Antibody Fv design against a Lachnospiraceae helix-turn-helix protein

Target, a helix-turn-helix domain-containing protein from Lachnospiraceae: MPQTSHPISSDQEHAVLTVLSVADVAEYLCVGKNRVYELLNTGKLKGFRIGVAWKISQVALEAYILDASKL

Starting Fv: VH: EVQLVQSGAEVKKPGESLRISCKGSGYDDDDDYFEWVRQMPGKGLEWMGDILLIAGITNYSPSFQGHVTISADKSISTAYLQWSSLKASDTAMYYCARIETDKDSGMQYWGQGTLVTVSS VL: DIVMTQTPLSLPVTPGEPASISCKSSQSLLHKIFNINLLTWYLQKPGQSPQLLIYWGSNRDSGVPDRFSGSGSGTDFTLKISRVEAEDVGVYYCQNSLEGTFTFGQGTKLEIK

This is the structural model for those sequences.
């Protein structure tokens, strides 16, 4: 799991979901961005879109890692 | 400066194949989408589909799925739109456009258009 | 499919007067997590490629004059031109980008009368 060294501020009263970009996931998994896009396109990594931009919840990344590790 | 340069106008007959191109330059990032937009004579804009060059991933409008092929050669920053068998109803202006993935601010850059005329 | 409906389809305007164009979508374009309306406005001047005017419902693209403004949320959006100039003639399109696909409105032709 990526851990930010600077968690999102708690000034908001609502729960804040940790949301990652393609670049964040690529850095975390030590792979190229093209590989992350392939994972999103095939559905192996769950994500959602704002227009064309992909966003990935931390929970979805954790689920991918568990599944890929056959756990 | 960002530029999208499209291939020249085409005059074809029904049943012929065609590939038109859109070459991008003037930017460093290659994980943006290249969009294809059709404009039939006297009509409005229609999104056909796109391609993410870095991964070669395509998305098609349902209206165009199976009717055209979108492809790319990322080594030369070029996207392609291809028909295997043209119809007279394919007569239109075809634009390419670019969307930056990190800003999601819409189709900010447009090519000059490629006029395709299909007549018997 | 999301249907984008523009009104009016033709808009004759006297130079210096305001203009207003409506765009309605068949579904809400508001992304609740980021509070962003996935609605874009374009202008296609005669003989030219389209150009981006407004993104996210109300944000002007770089270089777009401040006489252009976008407003609205959810399903109802408006593009306003506070004082129409001769260079503003052309066809205006709204567009949704919900779920990474795109649908354009029919276009509104703005003309000098």
């Amino acid at each position: 799991m990526p851990q930010t060294s600077h968690p999102i501020s708690s000034d908001q009263e609502h729960a804040v979901l940790t949301v990652l970009s393609v670049a964040d996931v690529a850095e975390y998994l030590c792979v190229g961005k093209n590989r992350v896009y392939e994972l999103l396109n095939t559905g192996k990594l769950k994500g959602f879109r704002i227009g064309v931009a992909w966003k990935i919840s931390q929970v979805a990344l954790e689920a991918y890692i568990l599944d890929a590790s056959k756990l | 400066e960002v530029q999208l340069v499209q291939s020249g106008a085409e005059v074809k007959k029904p049943g012929e194949s065609l590939r038109i191109s859109c070459k991008g330059s003037g930017y460093d990032d290659d994980d943006d989408y290249f969009e294809w937009v059709r404009q039939m004579p006297g009509k409005g804009l229609e999104w056909m589909g796109d391609i993410l060059l870095i991964a070669g991933i395509t998305n098609y409008s349902p209206s165009f799925q199976g009717h055209v092929t979108i492809s790319a050669d990322k080594s030369i920053s070029t996207a392609y739109l291809q028909w295997s068998s043209l119809k007279a109803s394919d007569t239109a202006m075809y634009y390419c456009a670019r969307i930056e993935t990190d800003k999601d601010s819409g189709m900010q850059y447009w090519g000059q258009g490629t006029l395709v005329t299909v007549s018997s | 499919d999301i249907v984008m409906t523009q009104t009016p389809l033709s808009l004759p305007v006297t130079p210096g007067e305001p203009a207003s164009i409506s765009c309605k979508s068949s579904q809400s374009l508001l992304h609740k997590i980021f509070n962003i309306n996935l609605l874009t406005w374009y202008l296609q001047k005669p003989g030219q490629s389209p150009q981006l005017l407004i993104y996210w419902g109300s944000n002007r693209d770089s270089g777009v004059p401040d006489r252009f403004s976008g407003s609205g949320s959810g399903t109802d959006f408006t593009l306003k031109i506070s004082r129409v100039e001769a260079e503003d003639v052309g066809v205006y399109y709204c567009q949704n980008s919900l779920e990474g696909t795109f649908t354009f409105g029919q276009g509104t032709k703005l003309e000098i009368k």

All structures and binding outcomes here come from computation, not measurement. Numbering runs sequentially along each chain. Binder residues are marked VH or VL, and unmarked residues are the target's.

The site combines a helical face (K33, N34, Y37, E38, N41) with strands (F48 to I50, A53 to K55) joined by a loop at G51 and V52. At the start, CDR-H1 and CDR-H2 cover the helical face, CDR-L1 lies across F48 and I50, and CDR-H3 and CDR-L3 flank the loop. Each mutant is compared with its parent, the best design up to that point.

1. With VH A55Q, the predicted hold on the target loosens. The CDR-H2 alanine sits against N34, while the glutamine mutant cannot be placed reliably on the target. There may be too little room beside the helix for a longer side chain.

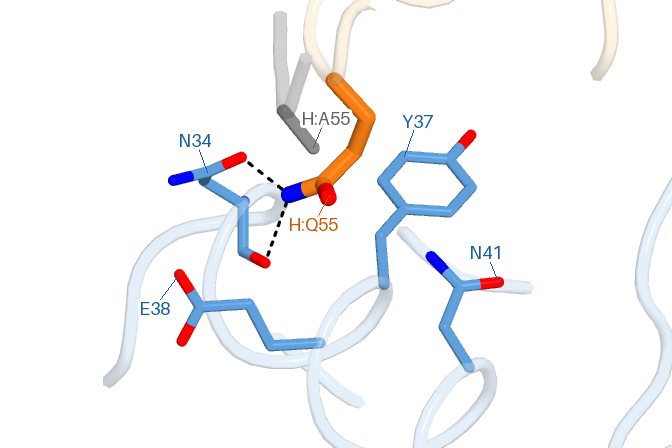
VH A55Q near N34, Y37, E38 and N41, with the old side chain gray, the new one orange and target residues blue. These views use one predicted model apiece and draw its polar contacts as dashes; some don't hold up in repeat predictions, and the text doesn't count them.

2. VH D29M/L52W/T101I with VL F102M is evaluated, and the computed call is strongly unfavorable. In the parent, VH L52 rests on Y37 and VL F102 on V52, while VH D29 grazes K33 and VH T101 grazes Y37, V52 and A53. The mutant has no dependable pose. Tryptophan could crowd Y37, but no swap can be singled out.

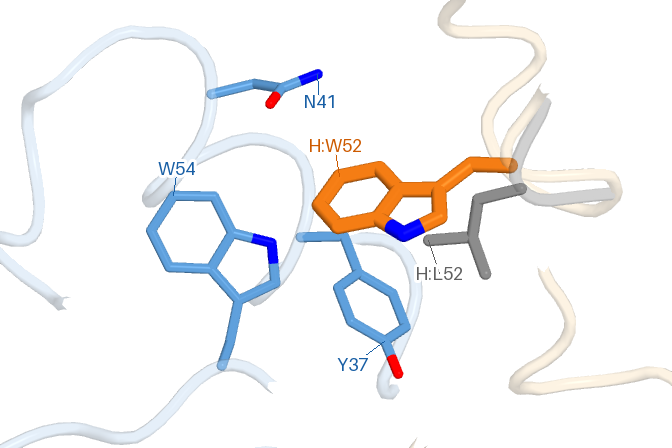
VH L52W with target Y37, N41 and W54.

3. The VH D31G/I54F/N59L/D104S mutant is predicted to bind far more weakly than the parent. VH D31 forms a salt bridge with K33 and both hydrogen-bonds to and leans on Y37. VH I54 touches the same pair, VH D104 meets A53, and VH N59 just reaches R49. The mutant's placement is uncertain. Glycine removes the carboxylate and phenylalanine adds bulk nearby, though their effects cannot be separated from the rest.

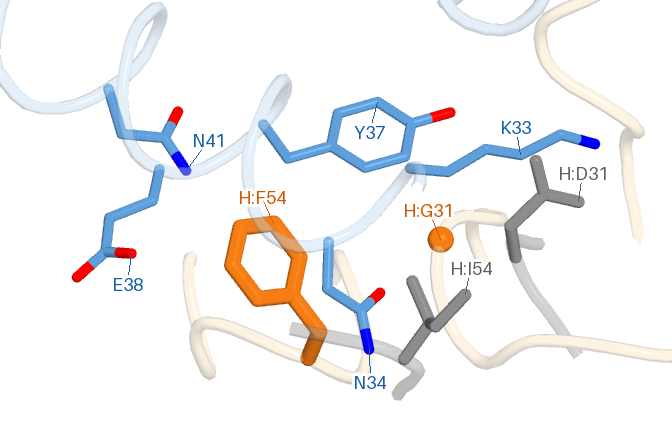
VH I54F/D31G with K33, N34, Y37, E38 and N41.

4. VH D31W appears to impair binding in the model. No trustworthy pose emerges. Tryptophan cannot replace the aspartate's charge pairing with K33, and that loss, the added bulk or both probably explain the result.

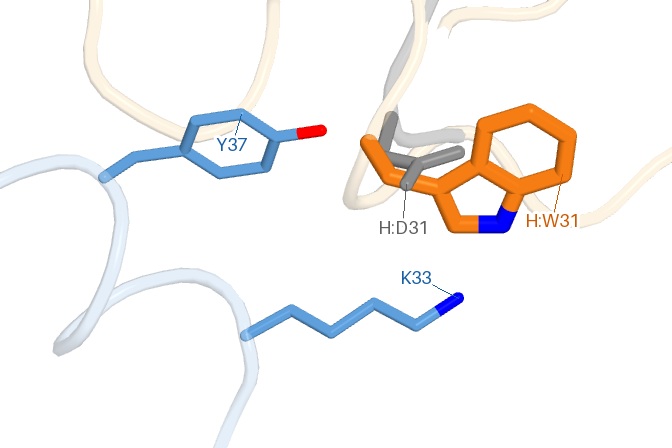
VH D31W with K33 and Y37.

5. With VH L52F in place, predicted binding is weaker than for the parent. Leucine lies against Y37, whereas the mutant has no well-defined position. An aromatic partner might seem to suit a tyrosine, but this result and the earlier tryptophan combination suggest that a ring fits poorly here.

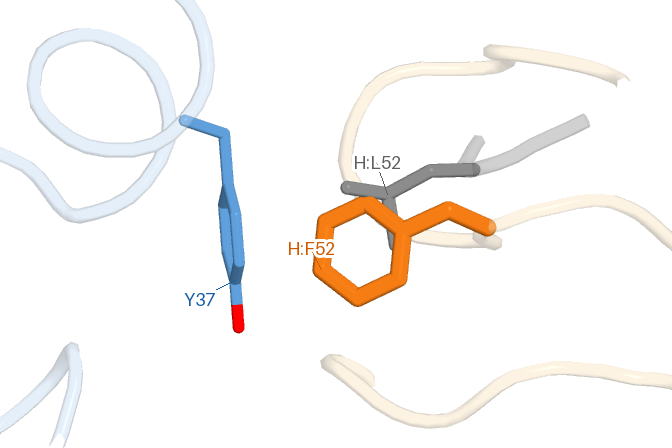
VH L52F beside Y37.

6. With VL L38M, the modelled hold tightens. Both side chains contact I50 from CDR-L1, and the mutant gains a backbone hydrogen bond between VL L98 and G51. Flexible, unbranched methionine may adapt to I50 and let CDR-L3 settle against the target loop. This mutant becomes the parent.

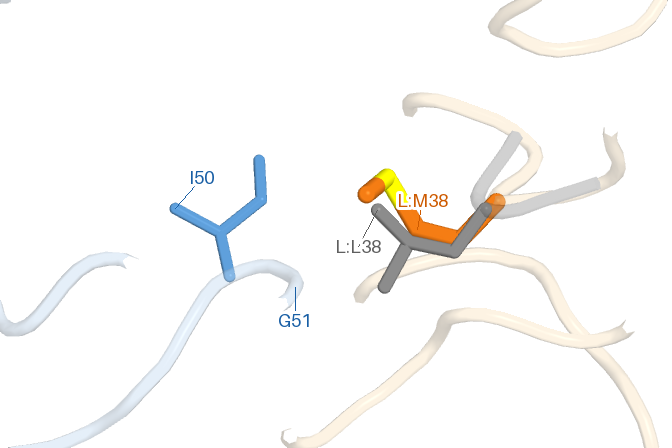
VL L38M with I50 and G51.

7. VH D104N is evaluated, and the predicted effect is favorable. In the current parent, this CDR-H3 aspartate only skims I50 through A53. Asparagine hydrogen-bonds to the backbone of I50 and V52 and also touches M1. Its amide can donate hydrogen bonds to backbone carbonyls, which a charged carboxylate cannot, and this likely explains the gain. The swap is carried forward.

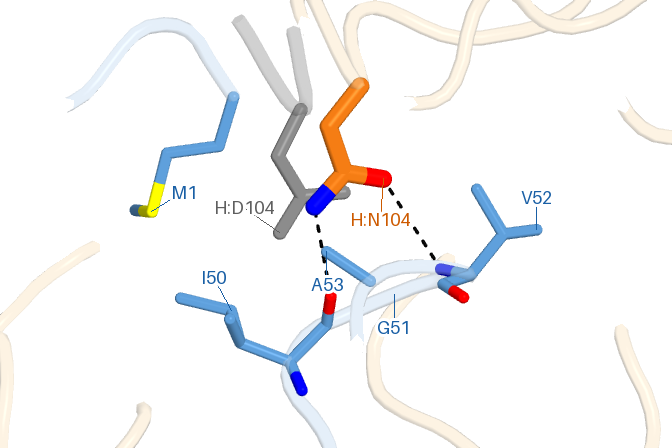
VH D104N with M1, I50, G51, V52 and A53.

8. The VH K103R mutant is expected to bind about as strongly as the parent. A backbone hydrogen bond to M1 gives way to a glancing contact, while VL F34 picks up T4. The positive charge is preserved, and these shifts at the target's N-terminus seem to matter little. The parent stays.

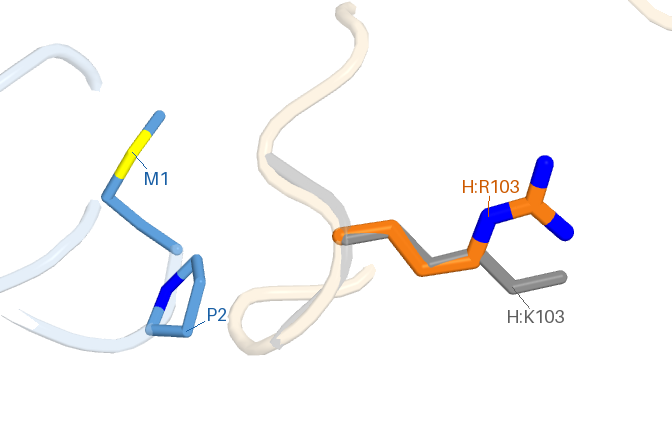
VH K103R near M1 and P2.

9. VH L52N appears to impair modelled binding severely. Asparagine still contacts Y37, and VH A55 now reaches that ring, but VH I57 loses it. VH N104 and VL W56 also lose M1. With these neighbors, the polar side chain may support the packing around Y37 less well than leucine does.

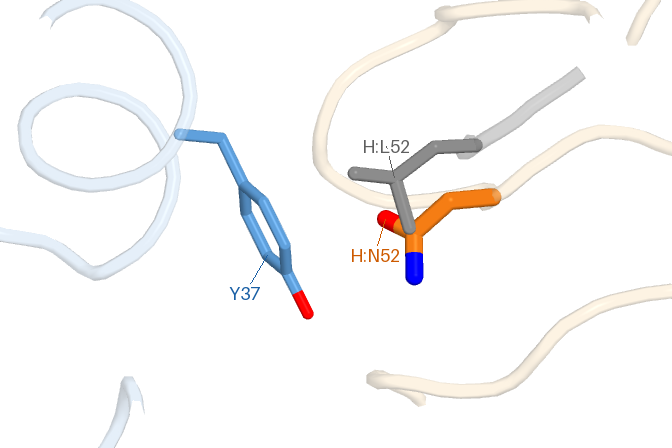
VH L52N beside Y37.

10. With VL F34E in place, computed binding is weaker than for the parent. Phenylalanine spans F48, I50 and K55, while glutamate keeps only I50 and forms no salt bridge with K55. The M1 contacts of VH N104 and VL W56 go too. This largely nonpolar strand surface seems to prefer a broad ring to a charge.

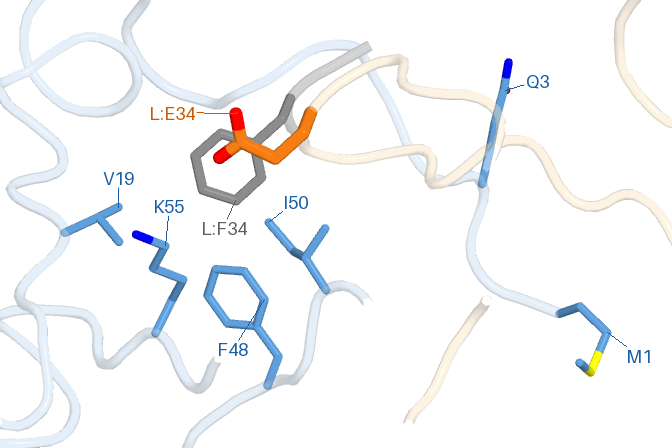
VL F34E with M1, Q3, V19, F48, I50 and K55.

11. With VH Y33L, the predicted hold loosens sharply. Leucine keeps the CDR-H1 contact with V52, but VH N104 replaces VH T101 against A53, and VH N104 and VL W56 lose M1. The tyrosine ring may help position CDR-H3. It also hydrogen-bonds to R49 in the starting model, though that bond is not evident in this parent.

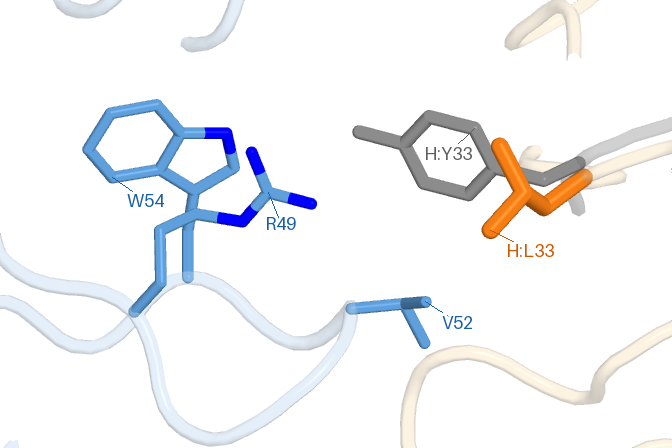
VH Y33L with target R49, V52 and W54.

12. VH Y33M is evaluated, and the computed call is unfavorable. Methionine also retains V52, and VH T101 again loses A53. The penalty is smaller than with leucine, perhaps because a flexible chain adapts better. Touching V52 is evidently not enough to replace tyrosine.

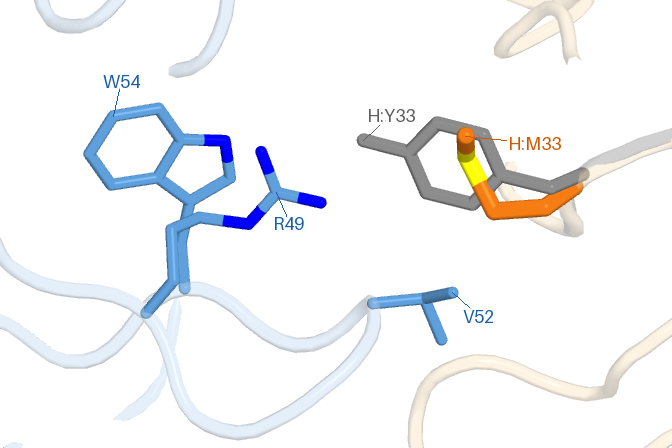
VH Y33M with target R49, V52 and W54.

13. The VH I54W mutant is predicted to bind much more weakly than the parent. Isoleucine nestles among K33, N34 and Y37, and with tryptophan the complex cannot be modelled with confidence. The indole is probably too large, consistent with the earlier combination that put phenylalanine here.

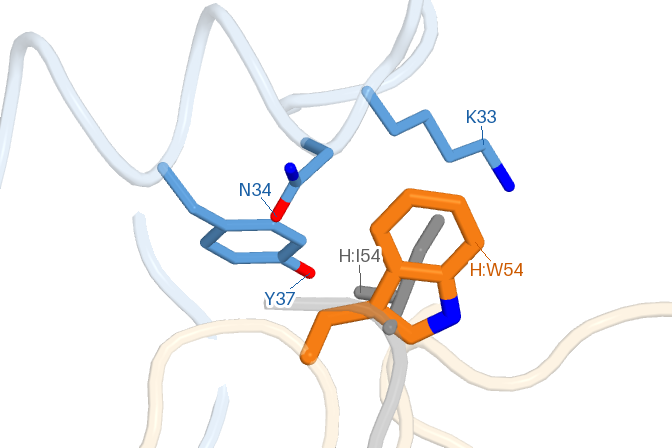
VH I54W with K33, N34 and Y37.

14. VH L52N/I54L/T101V/K103R appears to improve predicted binding. VH N52 keeps Y37, VH L54 keeps K33 and Y37 but not N34, and VH V101 keeps A53. VH R103 trades the M1 hydrogen bond for a light touch, and VH A55 gains Y37.

On this same parent, VH L52N alone is predicted to be very harmful and VH K103R neutral, so context matters. Leucine at VH 54 may repack the space around Y37, or valine may suit nonpolar A53 better than threonine, but neither is tested alone. All four swaps pass into the new parent.

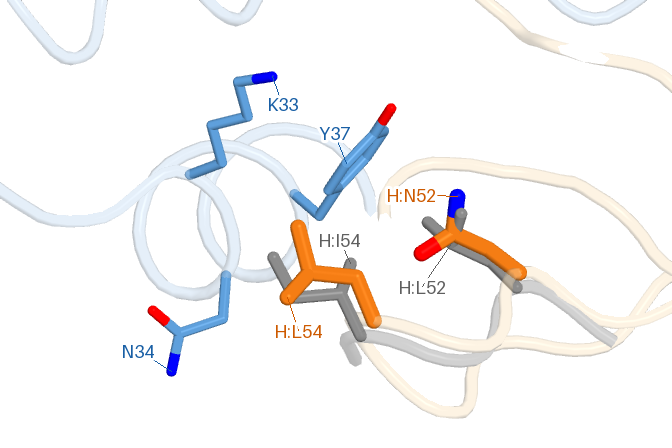
VH I54L/L52N with K33, N34 and Y37.

15. With VH L53M in place, modelled binding is stronger than for the parent. Neither side chain makes lasting contact with the target. Elsewhere, VL I36 gains I50, and VH D31 loses its packing against K33, though not the salt bridge. The contacts do not explain the gain, which may come from an indirect effect on CDR-H2. The swap is kept.

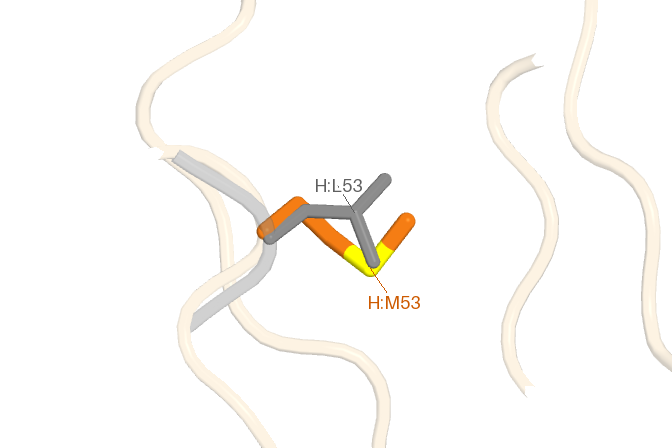
VH L53M, with no target residue close enough to draw.

16. With VH D28T, the predicted hold is essentially unchanged. Neither residue engages the target from this CDR-H1 position, so its charge seems dispensable. The parent keeps its aspartate.

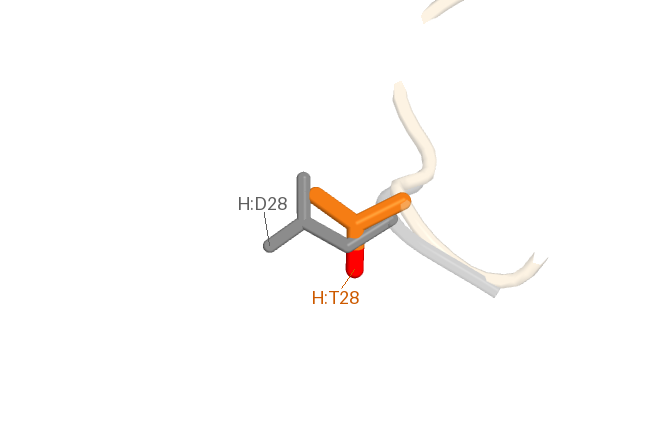
VH D28T, with no target residue near enough to show.

17. VL I36L is evaluated, and the computed call is neutral. Isoleucine rests against I50, while leucine only brushes it. This contact probably adds little, since other CDR-L1 residues already cover I50. The swap is not kept.

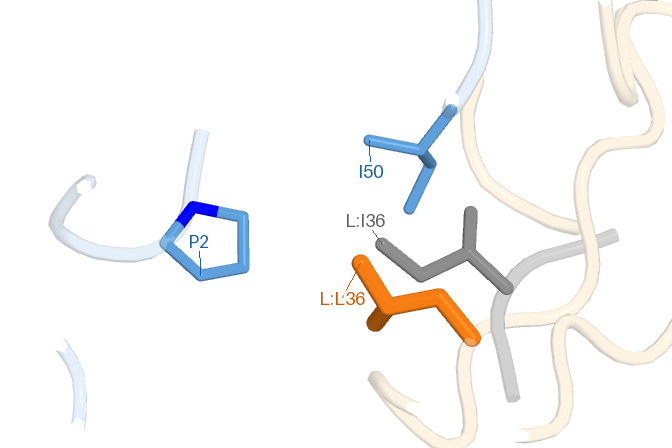
VL I36L near P2 and I50.

18. The mutant combining VH N52S with VL H31D/I33V/F102D is expected to bind far more weakly than the parent. There, VH N52 touches Y37, VL I33 touches F48 and VL F102 touches V52. VL H31 covers F48 and I50 and hydrogen-bonds to the R49 backbone. The mutant yields no reliable pose. Placing carboxylates against nonpolar residues is a plausible cause, but the swaps are not tested separately.

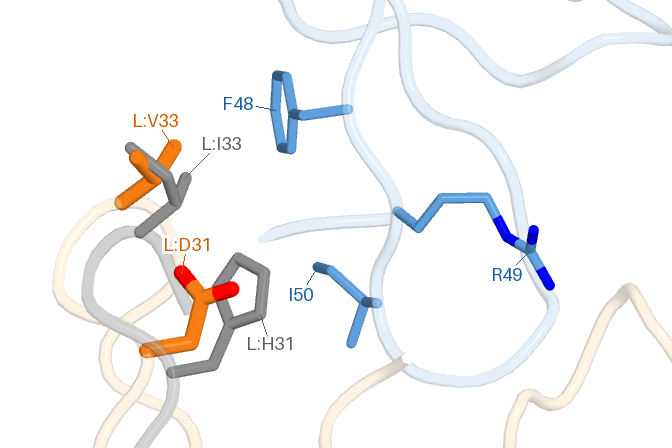
VL H31D/I33V with F48, R49 and I50.

The best design overall is mutant 15, which carries VH L52N/L53M/I54L/T101V/K103R/D104N and VL L38M. It is predicted to bind far better than the starting Fv, with a confidently modelled interface.

Final Fv: VH: EVQLVQSGAEVKKPGESLRISCKGSGYDDDDDYFEWVRQMPGKGLEWMGDINMLAGITNYSPSFQGHVTISADKSISTAYLQWSSLKASDTAMYYCARIEVDRNSGMQYWGQGTLVTVSS VL: DIVMTQTPLSLPVTPGEPASISCKSSQSLLHKIFNINMLTWYLQKPGQSPQLLIYWGSNRDSGVPDRFSGSGSGTDFTLKISRVEAEDVGVYYCQNSLEGTFTFGQGTKLEIK

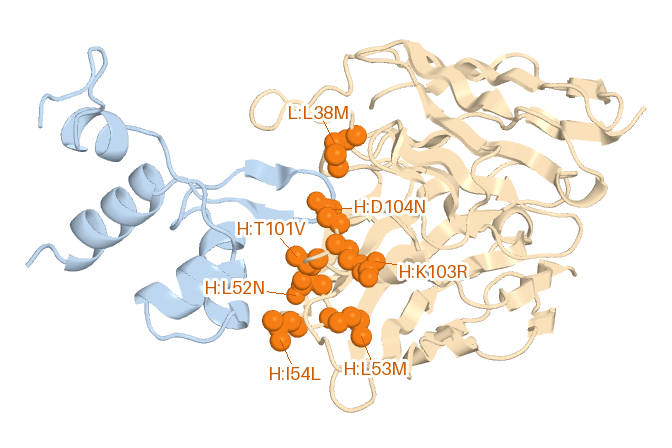
The whole final complex, with the target pale blue, the binder pale orange and side chains that differ from the start as orange spheres.

On the helical face, the predictions favor an acid at VH 31 to pair with K33 and hydrogen-bond to Y37. Around Y37 they favor compact side chains: leucine or isoleucine at VH 54, alanine at VH 55 and the retained isoleucine at VH 57. Asparagine at VH 52 is favored only together with its accompanying swaps.

On the strands and loop, they favor nonpolar cover for F48, I50 and V52, notably phenylalanine at VL 34, methionine at VL 38 and tyrosine at VH 33, which also hydrogen-bonds to R49 in the final model. VL H31 and VL F102 complete that cover. The target's backbone offers polar anchors, with VH N104 bonding to I50 and V52, VL H31 to R49 and VL L98 to G51.

The predictions argue against aromatic bulk at VH 31, 52 and 54, glutamine at VH 55, aliphatic replacements for VH Y33, and acids facing the F48 and I50 patch.